Interviewer: This site mixes greasy strand surfaces and exposed backbone with charged side chains, so a binder has to cover hydrocarbon without stranding polar groups. The target is a DUF447 family protein from Methanomicrobiaceae.

Its sequence is: MGLLREGINEVIATTRDNAAPMGIICRNGALSMVLFKGSHTEANIRRDGWVVANVTHDPAVWVRTAFADLPPEAFVEIEAGGRAVQRLAACEAWAAFRATVRHETAETYFVALEPLGEGVIAGGKVQAHNRGFAGIIEATVHATRYVQNGDPALKALIDHHLAIVRKCGGPREREAAALLEEYII

The starting minibinder, 67 residues in three helices, is: RRRRRRRRRRRRRRRRRRRLQRRLESSDEGEEELLDMFEYSKKEGLNFENPRELLEWLLDQMGFQDN

Modelled complex:
């Protein structure tokens, strides 16, 4: 059955030398995503036909990949389904997909995903949920929109979730919050 | 060279993002595109209640993918 479940799965999507947060849709066992034209992810998928979903609980990775590039050493080449693809070096688990455009609009592609393989990185530990980690994801997505328009409602949402980070997060979540604040000031 | 190309792509993406947002929020053509996306999303099994909920999710995804 795999790492992705019914609903919208929040992952770090990797394509050749690129990483970005991504929602991967699972409905009735079918996996898909919506790609915006002009992104690095879109260009790489159109050229190469693959994407890797990376599972990570490092909150700084969400912030960094939403606003900046990762260095080359953050990526590891692996084989999946007879092709060379890339995962994050520091992922906890990964799932590789063949990506096929099924529908195109003026600004997007609807992309179907077919499994090529998956793996869990040895030595990782299952850890209890931390509400601060989830708070970083929420604050980050609001921040990506806030930096475009300055909407006070988005700022209020950022502040709400950063308060949860301060109450419930550990050192990694607090460090990620500080990084996020640098991008929005 | 690679850094310059990435900067140019980021600037183009920001312009496209602003155009898309304005189009979807404020024009007949944008409303039509959103409705097409909404109908297609239902065929593929997405479970948004109405086109406005889809739009909000799309704006989030656009923000996340901008890099």
């Amino acid at each position: 059955m795999g790492l992705l479940r019914e609903g919208i799965n929040e992952v770090i999507a990797t394509t050749r030398d690129n990483a970005a947060p991504m929602g991967i849709i699972c409905r009735n066992g079918a996996l898909s995503m919506v790609l915006f034209k002009g992104s690095h992810t879109e260009a790489n998928i159109r050229r190469d036909g693959w994407v890797v979903a990376n599972v990570t609980h490092d909150p700084a990775v969400w912030v960094r990949t939403a606003f900046a590039d990762l260095p080359p050493e953050a990526f590891v080449e692996i084989e999946a389904g007879g092709r060379a693809v890339q995962r994050l070096a520091a992922c906890e688990a990964w799932a590789a997909f063949r990506a096929t455009v099924r529908h195109e609009t003026a600004e997007t592609y609807f992309v179907a995903l077919e499994p090529l393989g998956e793996g869990v990185i040895a030595g990782g530990k299952v850890q209890a949920h931390n509400r601060g980690f989830a708070g970083i994801i929420e604050a980050t997505v609001h921040a990506t929109r806030y930096v475009q328009n300055g909407d006070p409602a988005l700022k209020a949402l950022i502040d709400h979730h950063l308060a949860i980070v301060r109450k419930c997060g550990g050192p990694r979540e607090r460090e990620a919050a500080a990084l996020l604040e640098e991008y929005i000031i | 060279r690679r850094r310059r190309r990435r900067r140019r792509r980021r600037r183009r993406r920001r312009r496209r993002r602003r155009r898309l947002q304005r189009r979807l929020e404020s024009s007949d053509e944008g409303e039509e595109e959103l409705l097409d996306m909404f109908e297609y999303s239902k065929k593929e099994g997405l479970n948004f209640e109405n086109p406005r909920e889809l739009l909000e999710w799309l704006l989030d995804q656009m923000g996340f993918q901008d890099n």

Designer: The structures and binding effects are all model predictions, and experiments might show something different.

Interviewer: Binder Arg13, in helix 1, only grazes target Gly38 and His40. What does Arg13 to Gln do?

Designer: It is predicted to be neutral. Gln stays at the margin, near target Gly38 and Ser39, so the charge seems dispensable here. The start remains the working design.

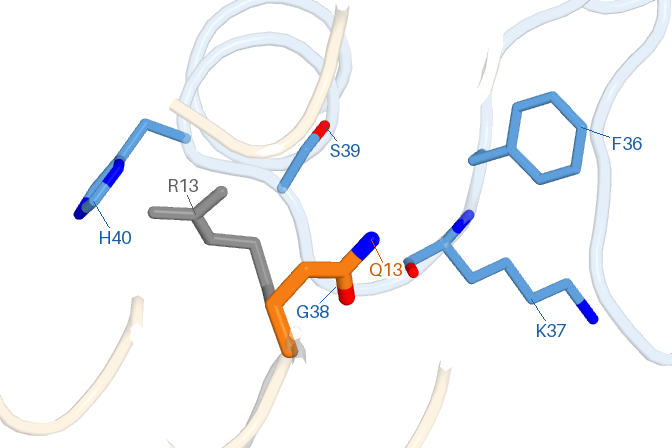
Arg13 to Gln near target Gly38, Ser39 and His40, with the old side chain gray, the new one orange and target residues blue. The close-ups each come from a single predicted structure, whose polar contacts are dashed; the text follows the consensus of the predictions, so the two can differ.

Interviewer: What about Glu31 to Ala, Leu54 to Phe, Met62 to Ile and Gln65 to Phe together?

Designer: Glu31 and Leu54 have no lasting contacts. In helix 3, Met62 rests on target Phe36, while Gln65 lies against target Met22, Leu35 and Phe36 and hydrogen-bonds to the backbone of Val34 and Phe36. The mutant comes out far behind in the prediction. It cannot be placed reliably on the target, so contacts cannot assign blame.

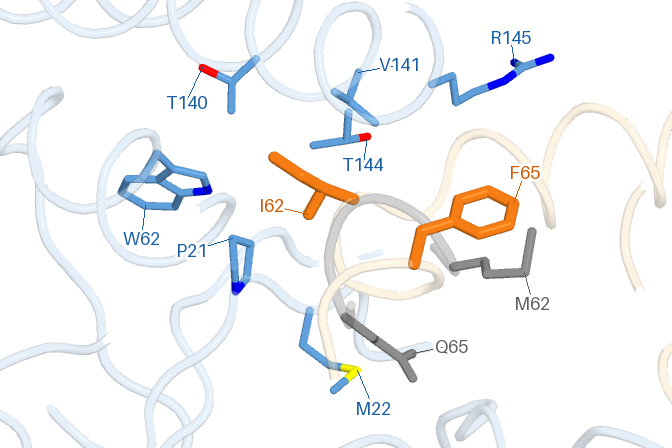
Gln65 to Phe and Met62 to Ile, overlaid on the earlier pose, near target Pro21, Met22 and Val141.

Interviewer: And Gln65 to Leu alone, at that same backbone-bonding position?

Designer: That is predicted to be deleterious. Leu finds no stable contact, and binder Gln61 loses its bond to the backbone of target Gly23. The target strand probably needs an amide partner, which a hydrocarbon of similar size cannot imitate.

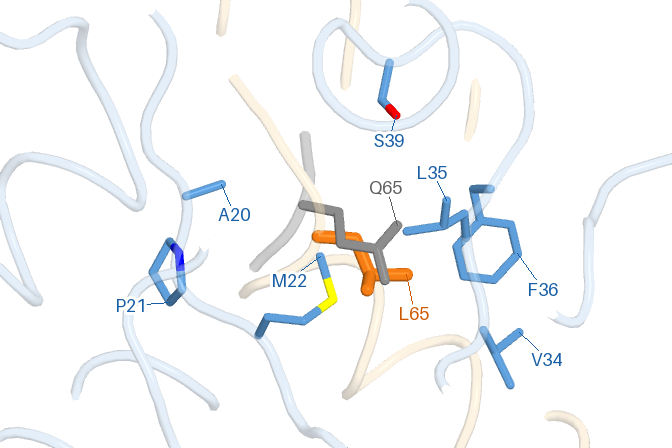
Gln65 to Leu beside target Met22, Val34 and Phe36.

Interviewer: Binder Ser41, in helix 2, just brushes target Phe110. How does Ser41 to Met fare?

Designer: It comes out ahead in the prediction and enters the working design. Met reaches target Val34, suggesting that a long, flexible, nonpolar chain fills space that Ser leaves open.

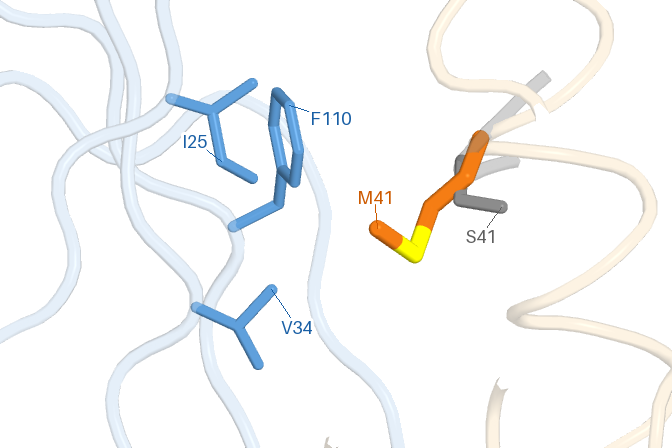
Ser41 to Met among target Ile25, Val34 and Phe110.

Interviewer: Take Arg6 to Lys, Tyr40 to Phe, Gln65 to Ile and Asn67 to Lys.

Designer: Arg6 pairs with target Asp69, Tyr40 covers target His103 and Phe110, Gln65 bonds to the strand, and terminal Asn67 bonds to target backbone at Ala19, Thr65 and Ala68. By the model, this mutant is much less likely to bind. Phe40 and Lys67 keep most contacts, but Lys6 lets go and Ile65 merely leans on target Phe36. Losing the Gln65 bonds is a plausible cause, though it is not isolated here.

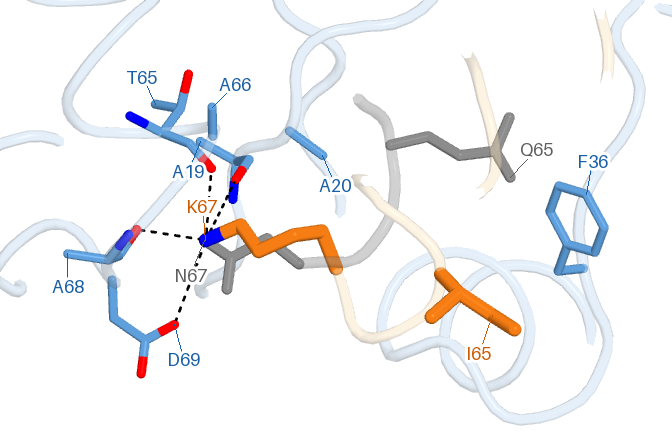
Asn67 to Lys and Gln65 to Ile with target Ala19, Phe36 and Asp69.

Interviewer: Binder Arg10 forms a salt bridge with target Asp69, and binder Gly63 skims target Thr144. What of Arg10 to Leu with Gly63 to Leu?

Designer: The pair is predicted to be strongly deleterious. Leu10 gives up the bridge, Leu63 presses on target Thr144 and Arg145, and binder Trp57 leaves target Ile25. Added bulk may displace helix 3, but the lost charge could also matter.

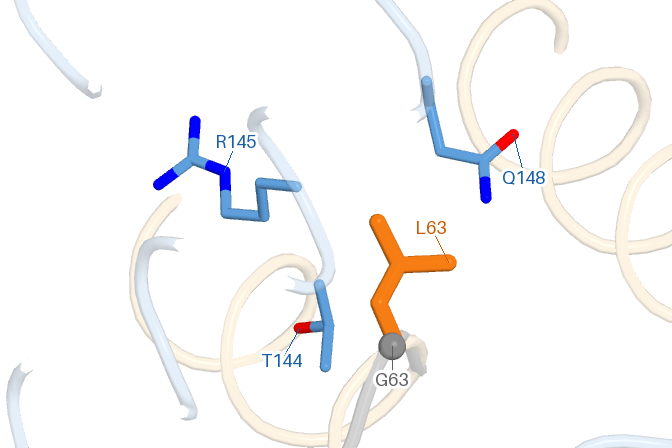
Gly63 to Leu facing target Thr144, Arg145 and Gln148.

Interviewer: Consider Asp28 to Pro, Asp36 to Glu, Glu44 to Ile and Leu46 to Phe.

Designer: Along helix 2, Asp28 has no regular partner, Asp36 hardly reaches target His103 and Thr105, and Glu44 grazes target Arg27. Leu46, in the following loop, sits on target Ile25. The combination is predicted to be beneficial, and all four join the working design. Glu36 hydrogen-bonds to target His103, and Phe46 spreads across target Ile8, Ile25 and Arg27, while Pro28 and Ile44 contribute little or no contact. Longer reach and broader coverage may both help.

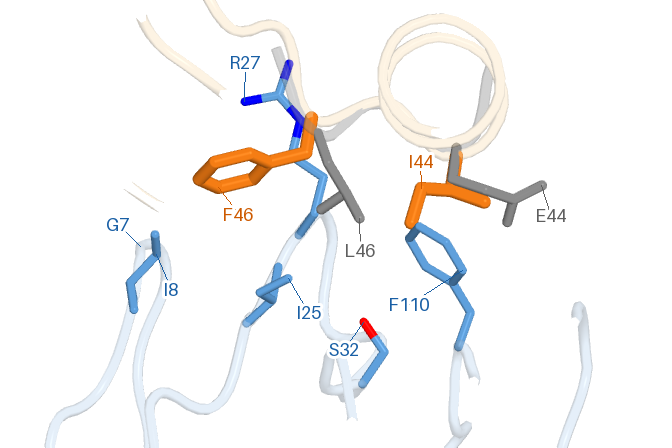
Leu46 to Phe and Glu44 to Ile near target Ile8, Ile25 and Arg27.

Interviewer: Binder Asn67 still bonds to target backbone at Ala19, Thr65 and Ala68. What follows from Asn67 to Asp?

Designer: The prediction is about level, so Asn stays. Asp trades that network for a bond from its own backbone to target His40, suggesting that these terminal bonds count for little.

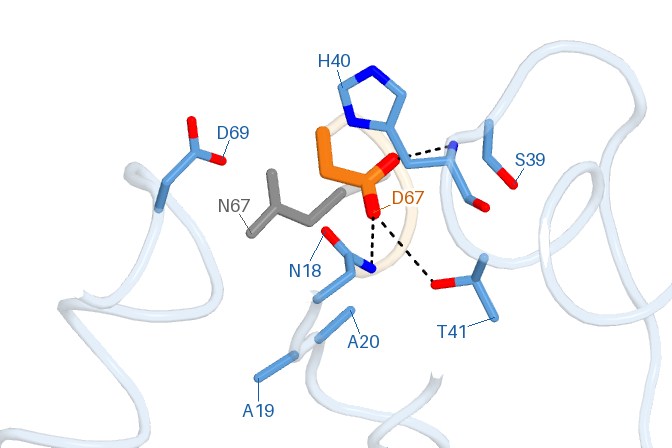
Asn67 to Asp near target Ala19, His40 and Thr41.

Interviewer: How about Arg18 to Lys, Gln21 to Asn, Phe46 to Tyr and Leu59 to Gly?

Designer: Arg18 and Gln21 skirt target Gln148, Phe46 covers the patch around target Ile25, and Leu59 lies along target Arg145. This mutant comes out behind in the prediction. Lys18 and Asn21 remain peripheral, Tyr46 stays on the patch, and Gly59 nearly loses contact. Glycine removes packing and can destabilize a helix, making it a suspect, though an unproven one.

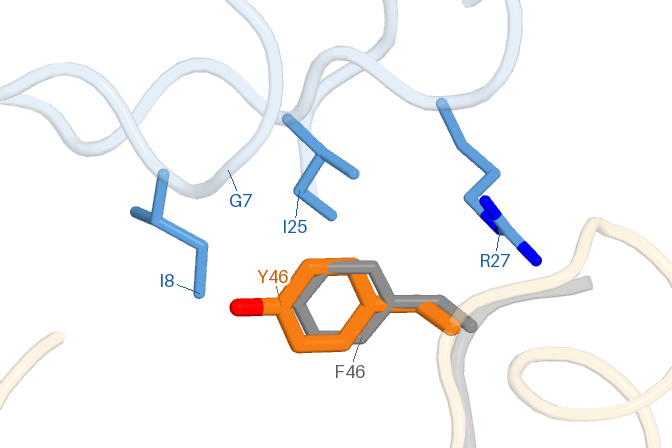
Phe46 to Tyr against target Gly7, Ile8 and Ile25.

Interviewer: And Leu24 to Val, Met41 to Phe, Gly45 to Asp and Trp57 to Arg?

Designer: Leu24 brushes target Phe36, Met41 now rests on target Phe110, the Gly45 backbone bonds to target Arg27, and Trp57 spans target Ile8, Ile25 and Val34. Binding is far less likely, by the model. Val24 is out of contact, Phe41 packs more widely and Asp45 gains a salt bridge to target Arg27, but Arg57 retains only target Ile8. Putting charge where a large ring covers a greasy surface may outweigh those gains.

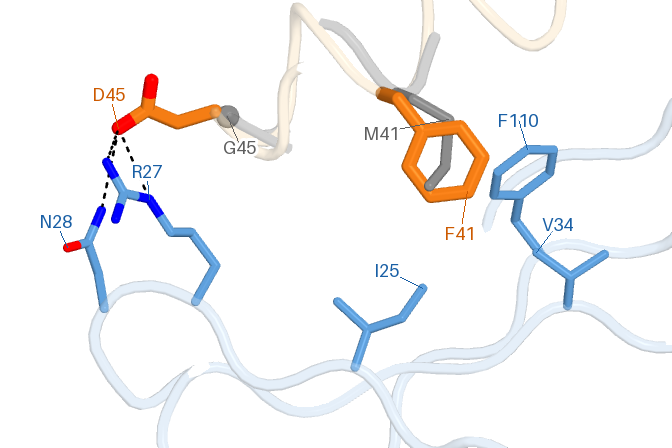
Met41 to Phe and Gly45 to Asp with target Ile25, Arg27 and Phe110.

Interviewer: Binder Arg6 now has no steady partner, and binder Arg17 leans on target Gln148. What do Arg6 to Leu and Arg17 to Tyr give?

Designer: A neutral prediction, so neither is kept. Leu6 meets target Ala68, and Tyr17 adds packing and a hydrogen bond with target Arg145. Binder Arg13 loses a recently formed bridge to target Asp69, which might offset them.

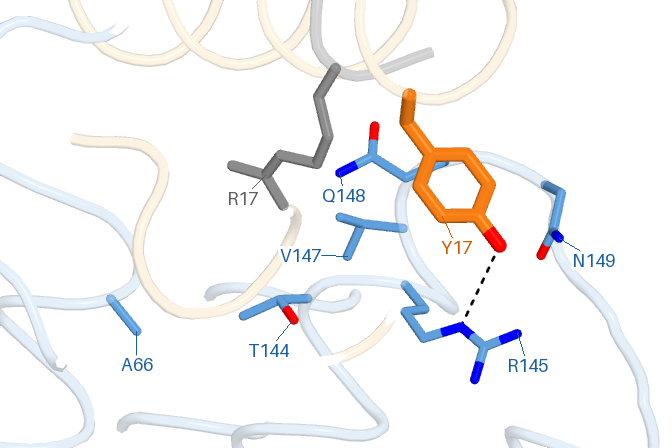
Arg17 to Tyr beside target Arg145 and Gln148.

Interviewer: Suppose Arg6 to Leu comes with Asn67 to Asp, altering the free arginine and the backbone-bonded tail.

Designer: That mutant is about as likely to bind, by the model. Leu6 now finds target Tyr183, while Asp67 only skims target Gly38, Ser39 and His40. Both ends of the binder appear tolerant.

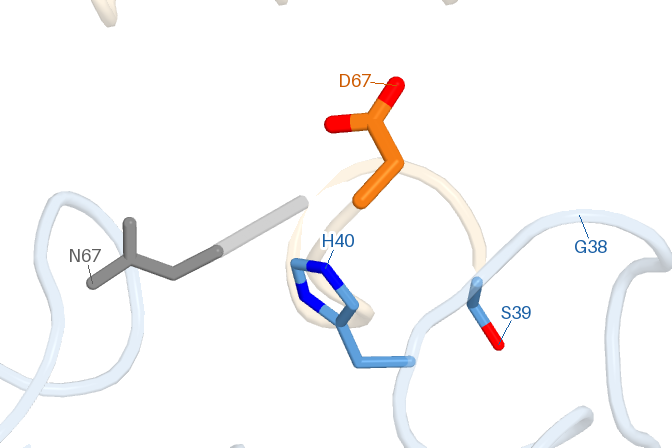
Asn67 to Asp near target Gly38, Ser39 and His40, with the old binder overlaid on the new pose.

Interviewer: What does Gln65 to Phe do by itself, replacing the amide bonded to target Val34 and Phe36?

Designer: It falls far behind in the prediction. The ring contacts target Glu10, Pro21, Met22 and Gly23, but the strand bonds vanish, and binder Trp57 and Gln61 lose contacts too. As with Leu and Ile, a nonpolar side chain apparently cannot stand in for the amide.

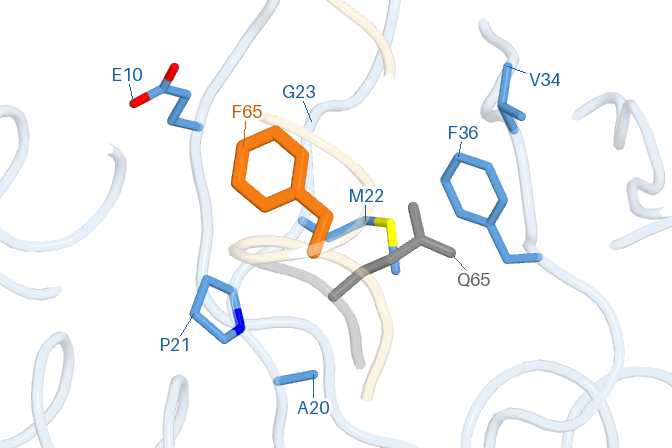
Gln65 to Phe among target Glu10, Pro21, Met22 and Gly23.

Interviewer: And Arg17 to Tyr alone, where the arginine lies on target Gln148?

Designer: It is predicted to be neutral and is not adopted. Tyr again bonds to target Arg145 while binder Arg13 loses its bridge, so this may be an even exchange.

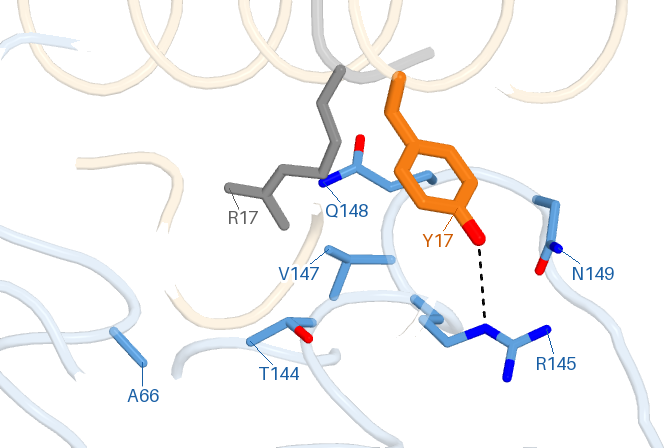
Arg17 to Tyr near target Thr144, Arg145 and Gln148.

Interviewer: Binder Arg19 scarcely reaches target Glu107. What about Arg19 to His?

Designer: It comes out level in the prediction, and Arg stays. His makes no lasting contact, as seems reasonable for a position on the rim.

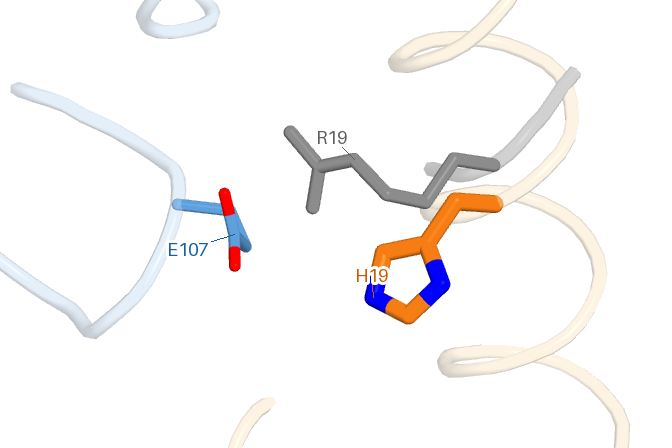
Arg19 to His near target Glu107.

Interviewer: What happens when Arg17 to Tyr accompanies Met62 to Phe? The old residues touch target Gln148 and Phe36, respectively.

Designer: The mutant is more likely to bind, by the model, and becomes the working design. Tyr17 bonds to target Arg145 as before, and Phe62 sits against target Phe36. Since Tyr17 alone is neutral, the gain points to Phe62, perhaps through ring-on-ring packing, although it may need Tyr17 alongside.

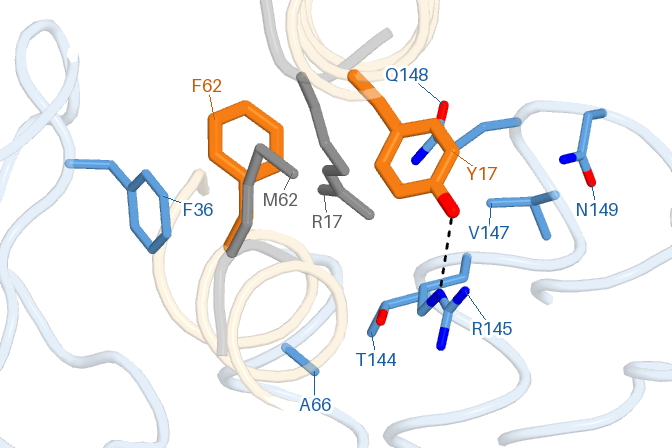
Arg17 to Tyr and Met62 to Phe with target Phe36, Arg145 and Gln148.

Interviewer: Binder Phe64 nestles among target Pro21, Trp62, Thr140 and Val141. How does Phe64 to Lys fare?

Designer: The change is predicted to be neutral, so Phe remains. Lys runs along target Pro21 and Met22 and forms a salt bridge with target Glu10, which may compensate for the missing ring.

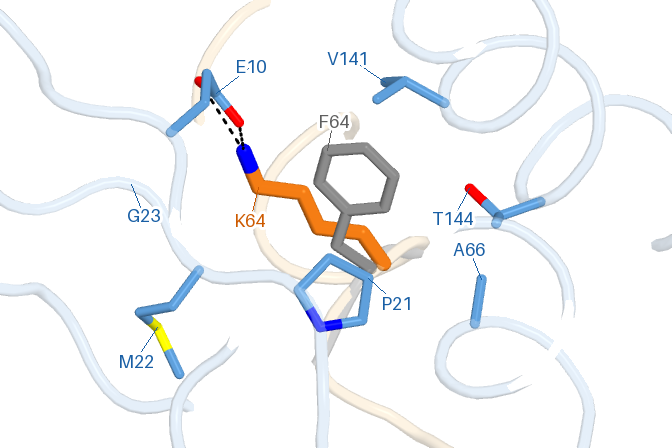
Phe64 to Lys near target Glu10, Pro21 and Met22.

Interviewer: Binder Phe46 now covers target Gly7, Ile8 and Ile25. What does Phe46 to Trp do?

Designer: It lands neither ahead nor behind in the prediction and is not kept. Trp holds those contacts and adds target Arg27, so Phe probably covers enough of the patch already.

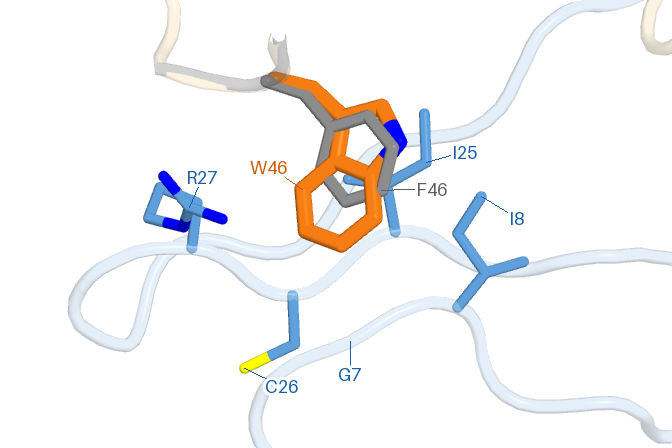
Phe46 to Trp against target Ile8, Ile25 and Arg27.

Interviewer: Which design is best overall?

Designer: The working design carrying Tyr17, Pro28, Glu36, Met41, Ile44, Phe46 and Phe62. It comes out far ahead of the start in the prediction, with a confidently modelled interface.

Its sequence is: RRRRRRRRRRRRRRRRYRRLQRRLESSPEGEEELLEMFEYMKKIGFNFENPRELLEWLLDQFGFQDN

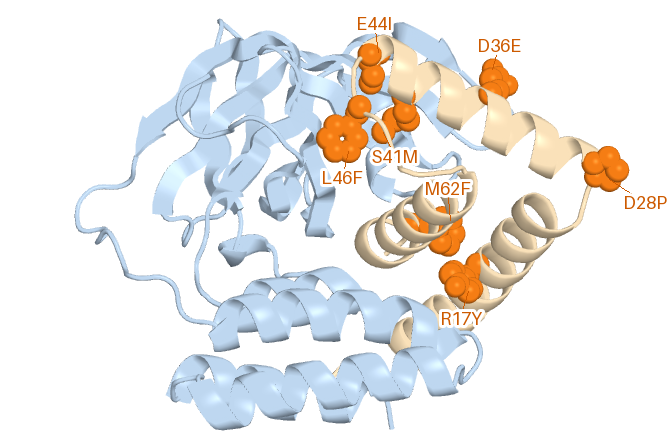
The final complex, with the target pale blue, the binder pale orange and side chains that differ from the start as orange spheres.

Interviewer: What does this target want from a binder?

Designer: Most clearly, the predictions favor Gln at binder position 65, bonding to the backbone of target Val34 and Phe36. They also favor nonpolar cover over the strands: binder Met41, Phe46 and Trp57 across target Ile8, Ile25, Val34 and Phe110, and binder Phe62 on target Phe36, with Tyr17 present. Of those, only Met41 shows its benefit as a lone change.

Binder positions 6, 13, 19 and 67 look tolerant, position 46 accepts Phe or Trp, and position 64 takes either a ring or a Lys that reaches target Glu10. The predictions argue against nonpolar residues at 65 and, less certainly because the changes come in groups, against charge at 57, glycine at 59 and bulk at 63.